# Design review: a minibinder against a Rhodobacterales CVNH domain-containing protein

This site on a CVNH domain-containing protein from Rhodobacterales posed a problem of mixed chemistry. Its strands placed nonpolar side chains beside charged ones, and its loops presented prolines, tyrosines and exposed backbone. A binder had to cover the greasy patches while leaving nearby polar groups either a partner or access to water.

Target sequence: MKTILALGFVAAATAASADGYGFRTPSGNIYCNGSVEADEILCSIVERSGPPAAPDSGACPAVWGHHVRLDRNGPAQIICGPPPRKSSYSDVADYGVSARFGQIACRSEKTGLQCENPAGHGFLLSRAAQRIW

Starting minibinder, 94 residues: MKVTIYRVLISGDDKKKLREVFSKDIKKELKKFAKLFVFNFRSKEFKGIYNYMVDAEVEVDKVLELDKRLEDLFEKKGVEGDIYYLPFKKKRKR

Modelled complex:
Amino acid sequence: MKTILALGFVAAATAASADGYGFRTPSGNIYCNGSVEADEILCSIVERSGPPAAPDSGACPAVWGHHVRLDRNGPAQIICGPPPRKSSYSDVADYGVSARFGQIACRSEKTGLQCENPAGHGFLLSRAAQRIW
Amino acid sequence: MKVTIYRVLISGDDKKKLREVFSKDIKKELKKFAKLFVFNFRSKEFKGIYNYMVDAEVEVDKVLELDKRLEDLFEKKGVEGDIYYLPFKKKRKR
């Protein structure tokens, strides 16, 4: 995949990699699975506080508010899923690092993990706040 | 009966093991629960890590039992596994 990995060159070794499916924040409280081919990212947060970023529109049989999905065109969506567990992904998005999954751009900060698509939709995940737009 | 798109993703550095676990064990369990397979994906290698993914329609009231079965299977087979319940998509077979 040519230039869509602008922050991580395929032909050149880089410290920050955007070509893996899984990565985590330094504390491991947030982890993601991204796909360049699908222009999609799913992220999960283990410890969170406050109300969910969106109301549960159906009877979620597991947990609500811990999982978020973003694709190239649509608004971010909270999705239902199992209770998250800390991921063993070896790829760590250090604070200040940016990555792309197709046209979805993510940035890891001490204040949270933020991803946005070219349509202006996105999400922010942190222990203190989870927002989607 | 309400359904979800049940996504299972497994990963690891042993391609043959992942392929066998995916095709024999994961799909076998999903066939007991799935109404339809929506998407079946075999990822390319990234830095020596292989990934396999499948999406299936599963009735919402069955997901907790399926979660337990697959989580036990991930541990037993020694694969990294993730499960997601995705919103139903309008278009099939992407």
């Amino acid at each position: 995949m040519k230039t869509i990995l602008a922050l991580g060159f395929v032909a050149a070794a880089t410290a920050a990699s955007a070509d893996g499916y899984g990565f985590r924040t330094p504390s491991g409280n947030i982890y993601c699975n991204g796909s360049v081919e699908a222009d999609e990212i799913l992220c999960s947060i283990v410890e969170r506080s406050g109300p969910p970023a969106a109301p549960d529109s159906g009877a979620c049989p597991a947990v609500w508010g811990h999982h978020v999905r973003l694709d190239r065109n649509g608004p971010a969506q909270i999705i239902c899923g199992p209770p998250p567990r800390k991921s063993s992904y070896s790829d760590v998005a250090d604070y200040g690092v940016s990555a792309r999954f197709g046209q979805i751009a993510c940035r890891s900060e001490k204040t949270g993990l933020q991803c946005e698509n070219p349509a202006g939709h996105g999400f922010l995940l942190s222990r203190a706040a989870q927002r989607i737009w | 009966m309400k359904v979800t798109i049940y996504r299972v993703l497994i990963s690891g550095d042993d391609k043959k093991k992942l392929r066998e676990v995916f095709s024999k064990d994961i799909k076998k369990e999903l066939k007991k629960f799935a109404k339809l397979f929506v998407f079946n994906f075999r990822s390319k290698e990234f830095k020596g890590i292989y990934n396999y993914m499948v999406d299936a329609e599963v009735e919402v009231d069955k997901v907790l039992e399926l979660d337990k079965r697959l989580e036990d299977l991930f541990e037993k087979k020694g694969v990294e596994g993730d499960i997601y319940y995705l919103p139903f998509k309008k278009k099939r077979k992407r």

All structures and binding outcomes here were predicted by computer, and none was measured. Each mutant was compared with its parent sequence, the best design up to that point.

## Helix 2 and strand 4

When V60→I was introduced into the starting binder, predicted binding was greatly weakened. V60, on helix 2, had rested against target P61, but the mutant could not be placed reliably on the target. Isoleucine adds only one carbon, so room may have been limited there. Valine stayed.

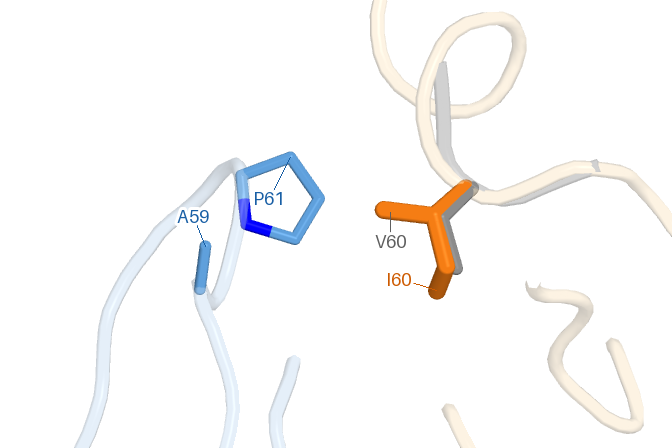
V60→I overlaid on the parent pose near target A59 and P61, with the old side chain gray, the new one orange and target residues blue. Throughout, dashed lines are the polar contacts of just the one model drawn; the text follows the consensus of the predictions, so the two can differ.

With P87→A in the binder, predicted binding went up. This strand 4 proline had leaned on target I79, whereas alanine found no lasting partner. Binder L64 also left target A62, but binder F88 gained packing against target P61 and C80. Removing proline's backbone constraint probably let the neighboring ring settle onto the target. The mutation was carried forward.

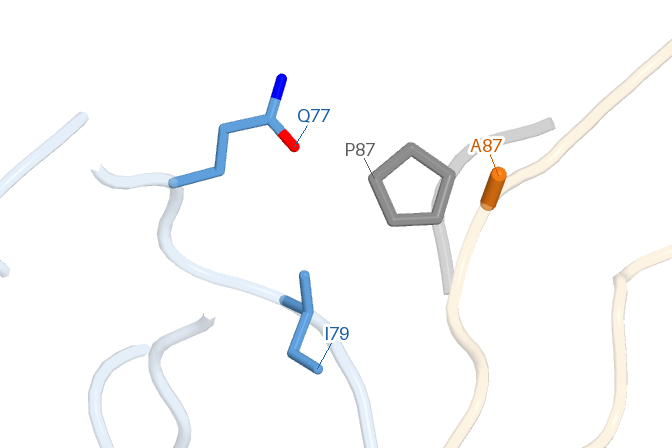
P87→A beside target Q77 and I79.

Against the target, L86→K made for a far worse predicted binder. L86, on strand 4, had only grazed target L42, R69 and I79, yet the lysine mutant had no dependable binding pose. A positive charge may have been ill suited to a spot bordered by nonpolar side chains and an arginine. Leucine was retained.

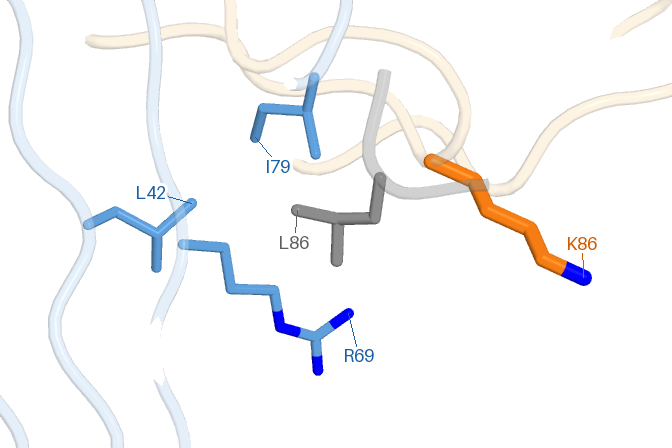
L86→K overlaid on the parent pose near target L42, R69 and I79.

When D82→Q/Y85→E entered the parent sequence, modelled binding was sharply weakened, and the pair was dropped. On strand 4, D82 had hydrogen-bonded to target Y89. Binder Y85 had lain against target P61, A62, C80, G81 and P82, bonding backbone to backbone with C80. No convincing complex emerged for the mutant. Trading a well-packed ring for a carboxylate seemed the likelier cause, although the mutations were not separated.

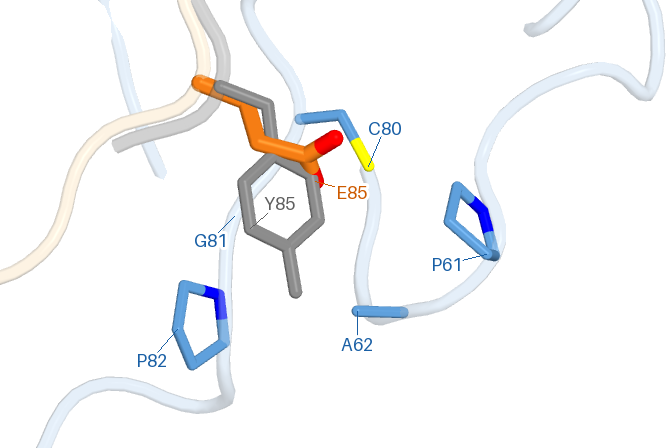
Y85→E overlaid on the parent pose among target P61, A62, C80, G81 and P82.

## The loop at position 46 and the middle of strand 4

Once F46→H was made, computed binding rose. In this binder loop, phenylalanine had packed against target Y21, while histidine held no persistent contact. A more polar ring might suit a partly exposed position, but the contacts did not explain the gain. This mutant became the parent sequence.

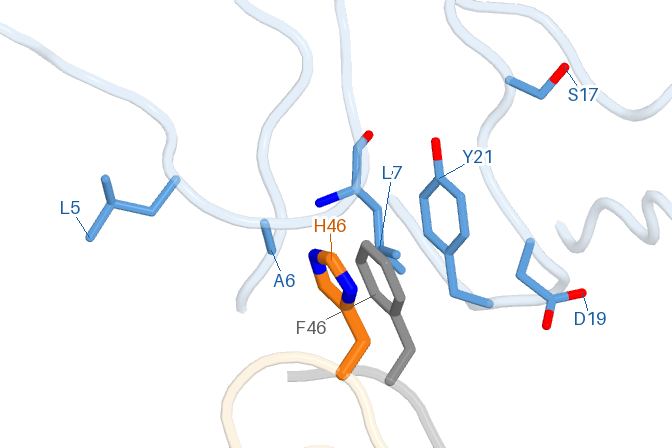
F46→H with nearby target residues, including S17, D19 and Y21.

I83→V/Y84→M made for a much poorer binder in the predictions and was discarded. Valine preserved the contact with target P82. Binder Y84 had covered target L42, H67 and I79 and hydrogen-bonded to S44, but methionine kept only L42. Binder Y85 also lost its backbone bond to target C80, and new contacts from binder L64 and L86 evidently did not compensate. Tyrosine's ring and hydroxyl may have helped seat strand 4, though valine could have shared the blame.

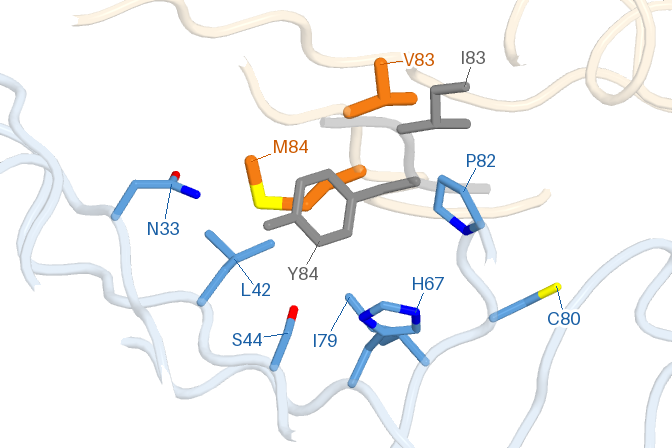
I83→V/Y84→M among target N33, L42, S44, H67, I79, C80 and P82.

When I83→P was introduced alone, predicted binding was severely weakened. The isoleucine had sat against target P82, and with proline the bound arrangement became uncertain. Proline lacks a backbone amide hydrogen and may have distorted the strand next to binder Y84 and Y85. The parent sequence stood.

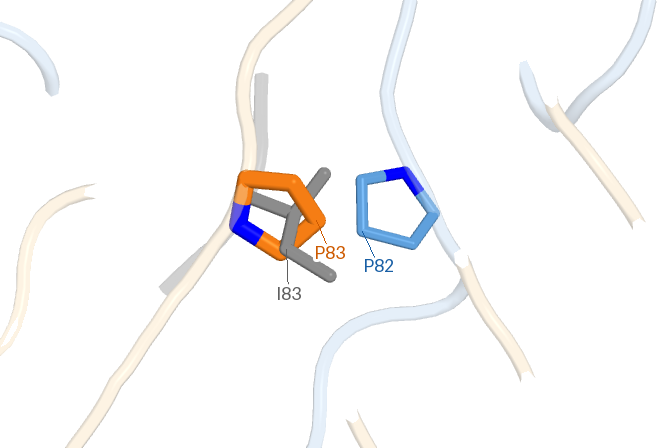
I83→P next to target P82.

## The flanks at target R85 and Y21

With F39→K/E71→F, modelled binding went up, and both mutations were kept. On helix 2, E71 had merely brushed target P82 and R85, whereas phenylalanine packed against both. An aromatic face can lie well against a proline ring or along an arginine. Position 39, on binder strand 2, had no stable contact before or after at this stage. The new packing was a plausible explanation, but neither mutation was tested alone.

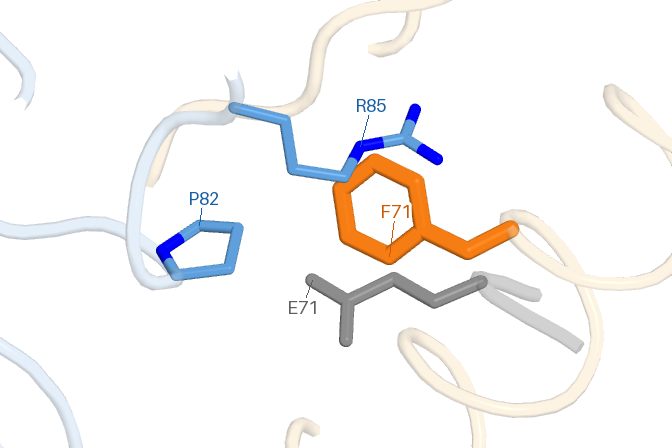
E71→F beside target P82 and R85.

Against the target, K44→Q/N51→P made for a better predicted binder. Binder loop residue 44 exchanged a glancing contact with target Y21 for one with A18. On strand 3, N51 had skimmed target Y21 and G34, while proline nestled against D19, G20 and Y21. The binder shifted, bringing its L9 to target G20, its F41 to target D19 and its H46 into a hydrogen bond with target S17, although binder D67 left target P82. Fuller engagement of the target loop around G20 probably explained the pair's benefit, and both joined the parent sequence.

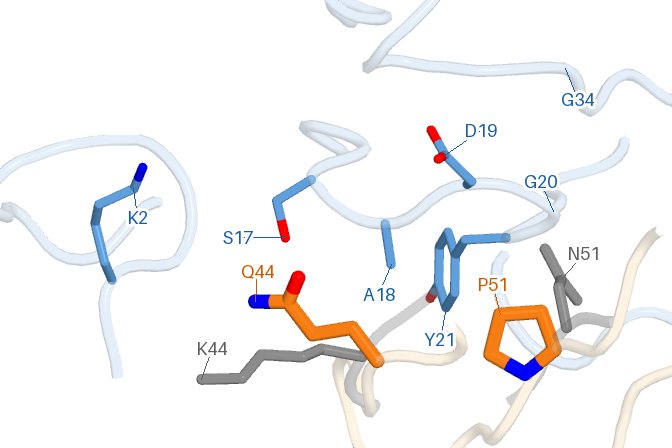
K44→Q/N51→P with target residues including S17, A18, D19, G20, Y21 and G34.

When K47→A was introduced, computed binding was weakened. This loop lysine had lain along target Y21 and formed a salt bridge with D91. Alanine still reached Y21 but could not pair with the acid, which likely contributed to the decline. Binder D67 regained target P82, while binder P51, E80 and L86 lost contacts. Lysine stayed.

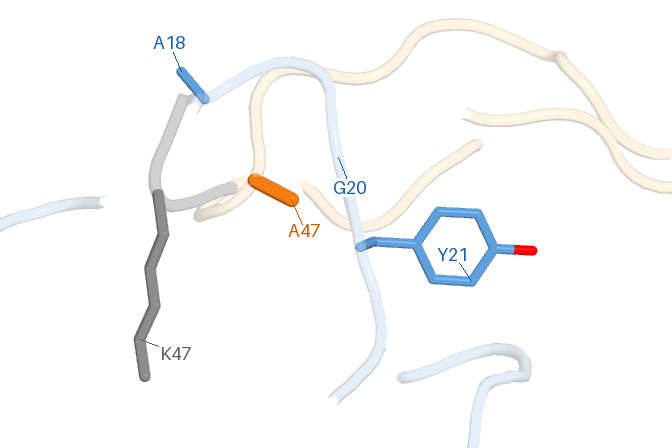
K47→A near target A18, G20 and Y21, with the parent binder overlaid on the mutant pose.

## Strand 1 and the surrounding contacts

With R7→E/E80→N, predicted binding fell steeply, and neither mutation was kept. R7, on strand 1, had formed a salt bridge with target E40 and packed against L42, whereas glutamate only grazed target Y89. Binder loop residue E80 had hydrogen-bonded to the side chain and backbone of target S88, and asparagine held neither bond. The binder also moved, losing contacts at target S17, D19 and G20. Repulsion from target E40 and the missing hydrogen bonds could both have mattered.

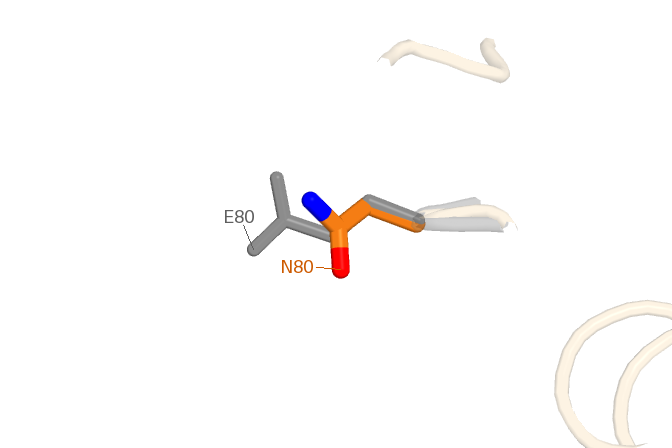
E80→N, with the parent binder overlaid on the mutant pose and no target residue near enough to draw.

L9→K/P51→I made for a far weaker modelled binder and was set aside. On strand 1, L9 had touched target G20 and N33. Lysine kept N33 and added a hydrogen bond to it, but gave up G20. Isoleucine at binder position 51 retained target Y21 while losing D19 and G20, and binder H46, K47 and M53 shed contacts too. The added bond apparently could not offset a looser fit along this target loop.

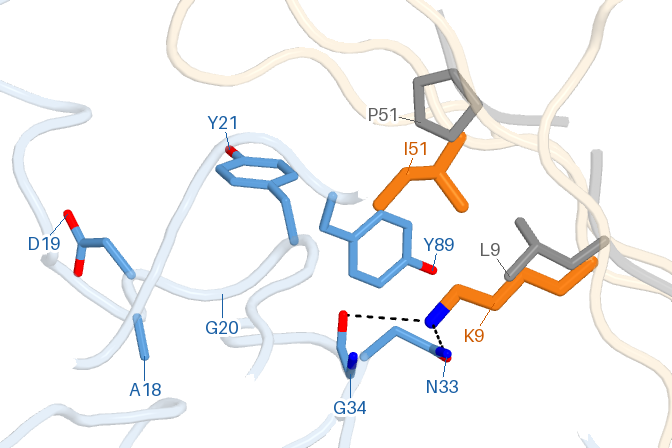
L9→K/P51→I among target residues including D19, G20, Y21 and N33.

When K2→A was made in the parent sequence, expected binding was weakened. This strand 1 lysine had hydrogen-bonded to the backbone of target G58, while alanine made no consistent contact. Binder K47 also lost target Y21, and binder P51 and M53 lost target D19, suggesting that the long lysine helped steady the wider interface. It was retained.

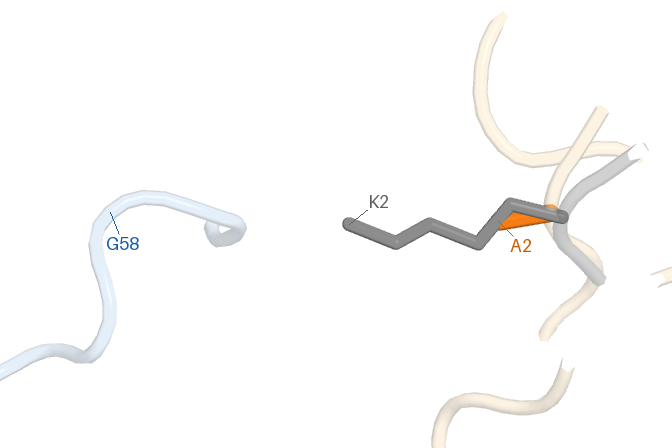
K2→A beside target G58.

## Loops and hydrophobic contacts around the interface

With F41→D/V60→L, computed binding went down, and the pair was not adopted. Binder loop residue F41 had covered target D19 and S35. Aspartate engaged neither and may have been repelled by D19. Leucine on helix 2 still met target P61, but the binder moved and its L9, H46 and K47 lost contacts. As with isoleucine earlier, extra bulk at position 60 might have contributed.

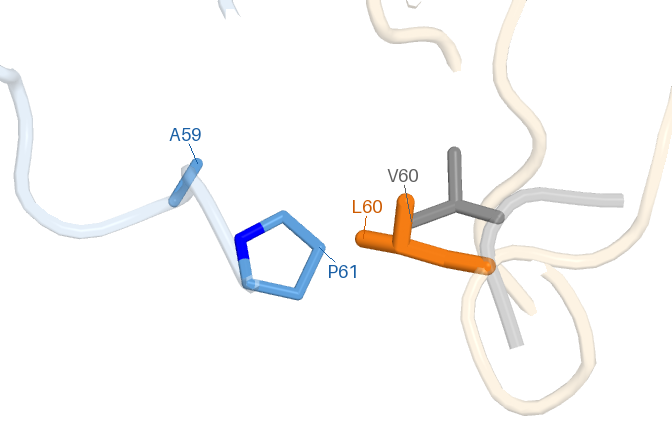
V60→L near target A59 and P61.

Against the target, E80→S made for a worse predicted binder. The loop glutamate's hydrogen bonds to target S88 gave way to a faint touch, probably because serine was too short. Binder K47 gained packing on target D91 but left Y21, and binder F41 and H46 lost contacts as well. Glutamate stayed.

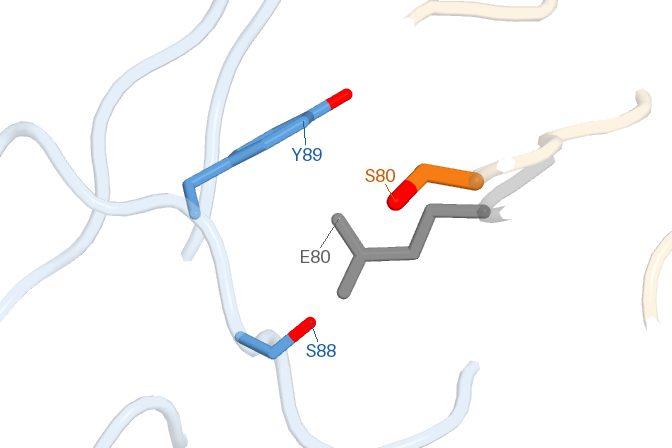
E80→S near target S88 and Y89.

When I49→S/L86→Y was introduced, predicted binding was greatly weakened, and the mutant was rejected. On strand 3, serine lost the packing that I49 had made against target Y21. On strand 4, L86 had by now settled on target L42, whereas tyrosine only skimmed E40 and R69. The binder shifted, its M1 reaching target A59 as contacts at target S17, D19 and G20 disappeared. Less nonpolar surface at position 49, excess bulk at 86, or both could have been responsible.

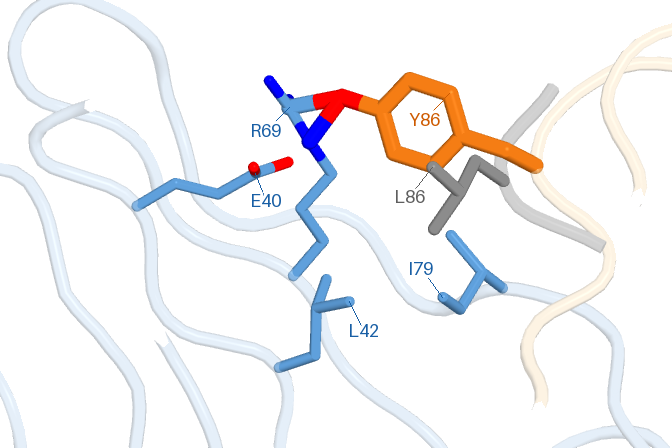
L86→Y among target E40, L42, R69 and I79.

## The interface as a whole

The best design carried F39→K/K44→Q/F46→H/N51→P/E71→F/P87→A. It was predicted to bind far better than the start, with a confidently modelled interface. In that complex, binder K39 formed a salt bridge with target E37, so it too may have contributed.

Final sequence: MKVTIYRVLISGDDKKKLREVFSKDIKKELKKFAKLFVKNFRSQEHKGIYPYMVDAEVEVDKVLELDKRLFDLFEKKGVEGDIYYLAFKKKRKR

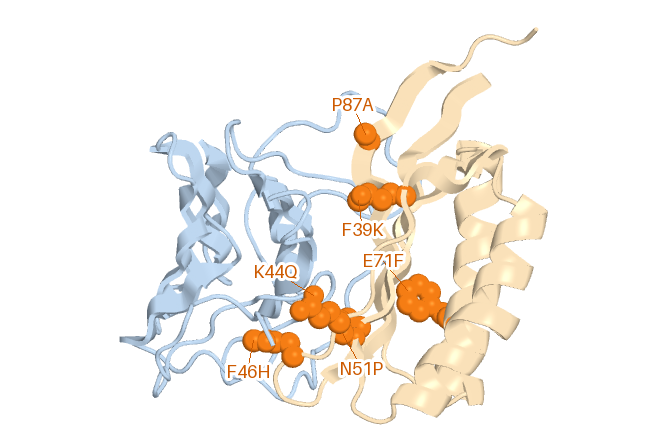
The final complex, with the target pale blue, the binder pale orange and side chains that differ from the start shown as orange spheres.

The predictions favored an interface built on binder strand 4. Its Y84 covered target L42, H67 and I79 and hydrogen-bonded to N33, while its Y85 packed against target P61 and P82 and paired with the C80 backbone. Nonpolar I83, L86 and F88 surrounded these binder tyrosines, with alanine preferred to proline at 87.

Along target S17 to Y21, the favored binder offered hydrophobic L9, F41, I49 and M53, a compact P51 and a polar H46. Its helix 2 set a small V60 on target P61 and an aromatic F71 on target P82 and R85. Long charged side chains completed the fit, with binder K2, R7, K47 and E80 reaching target G58, E40, D91 and S88, respectively.

The predictions disfavored proline at binder position 83, lysine at 86, a larger residue at 60, and shortening K2, K47 or E80. On the less certain evidence of paired mutations, they also argued against replacing either strand 4 tyrosine, reversing the charge of R7, or putting polar side chains at binder positions 9, 41 and 49.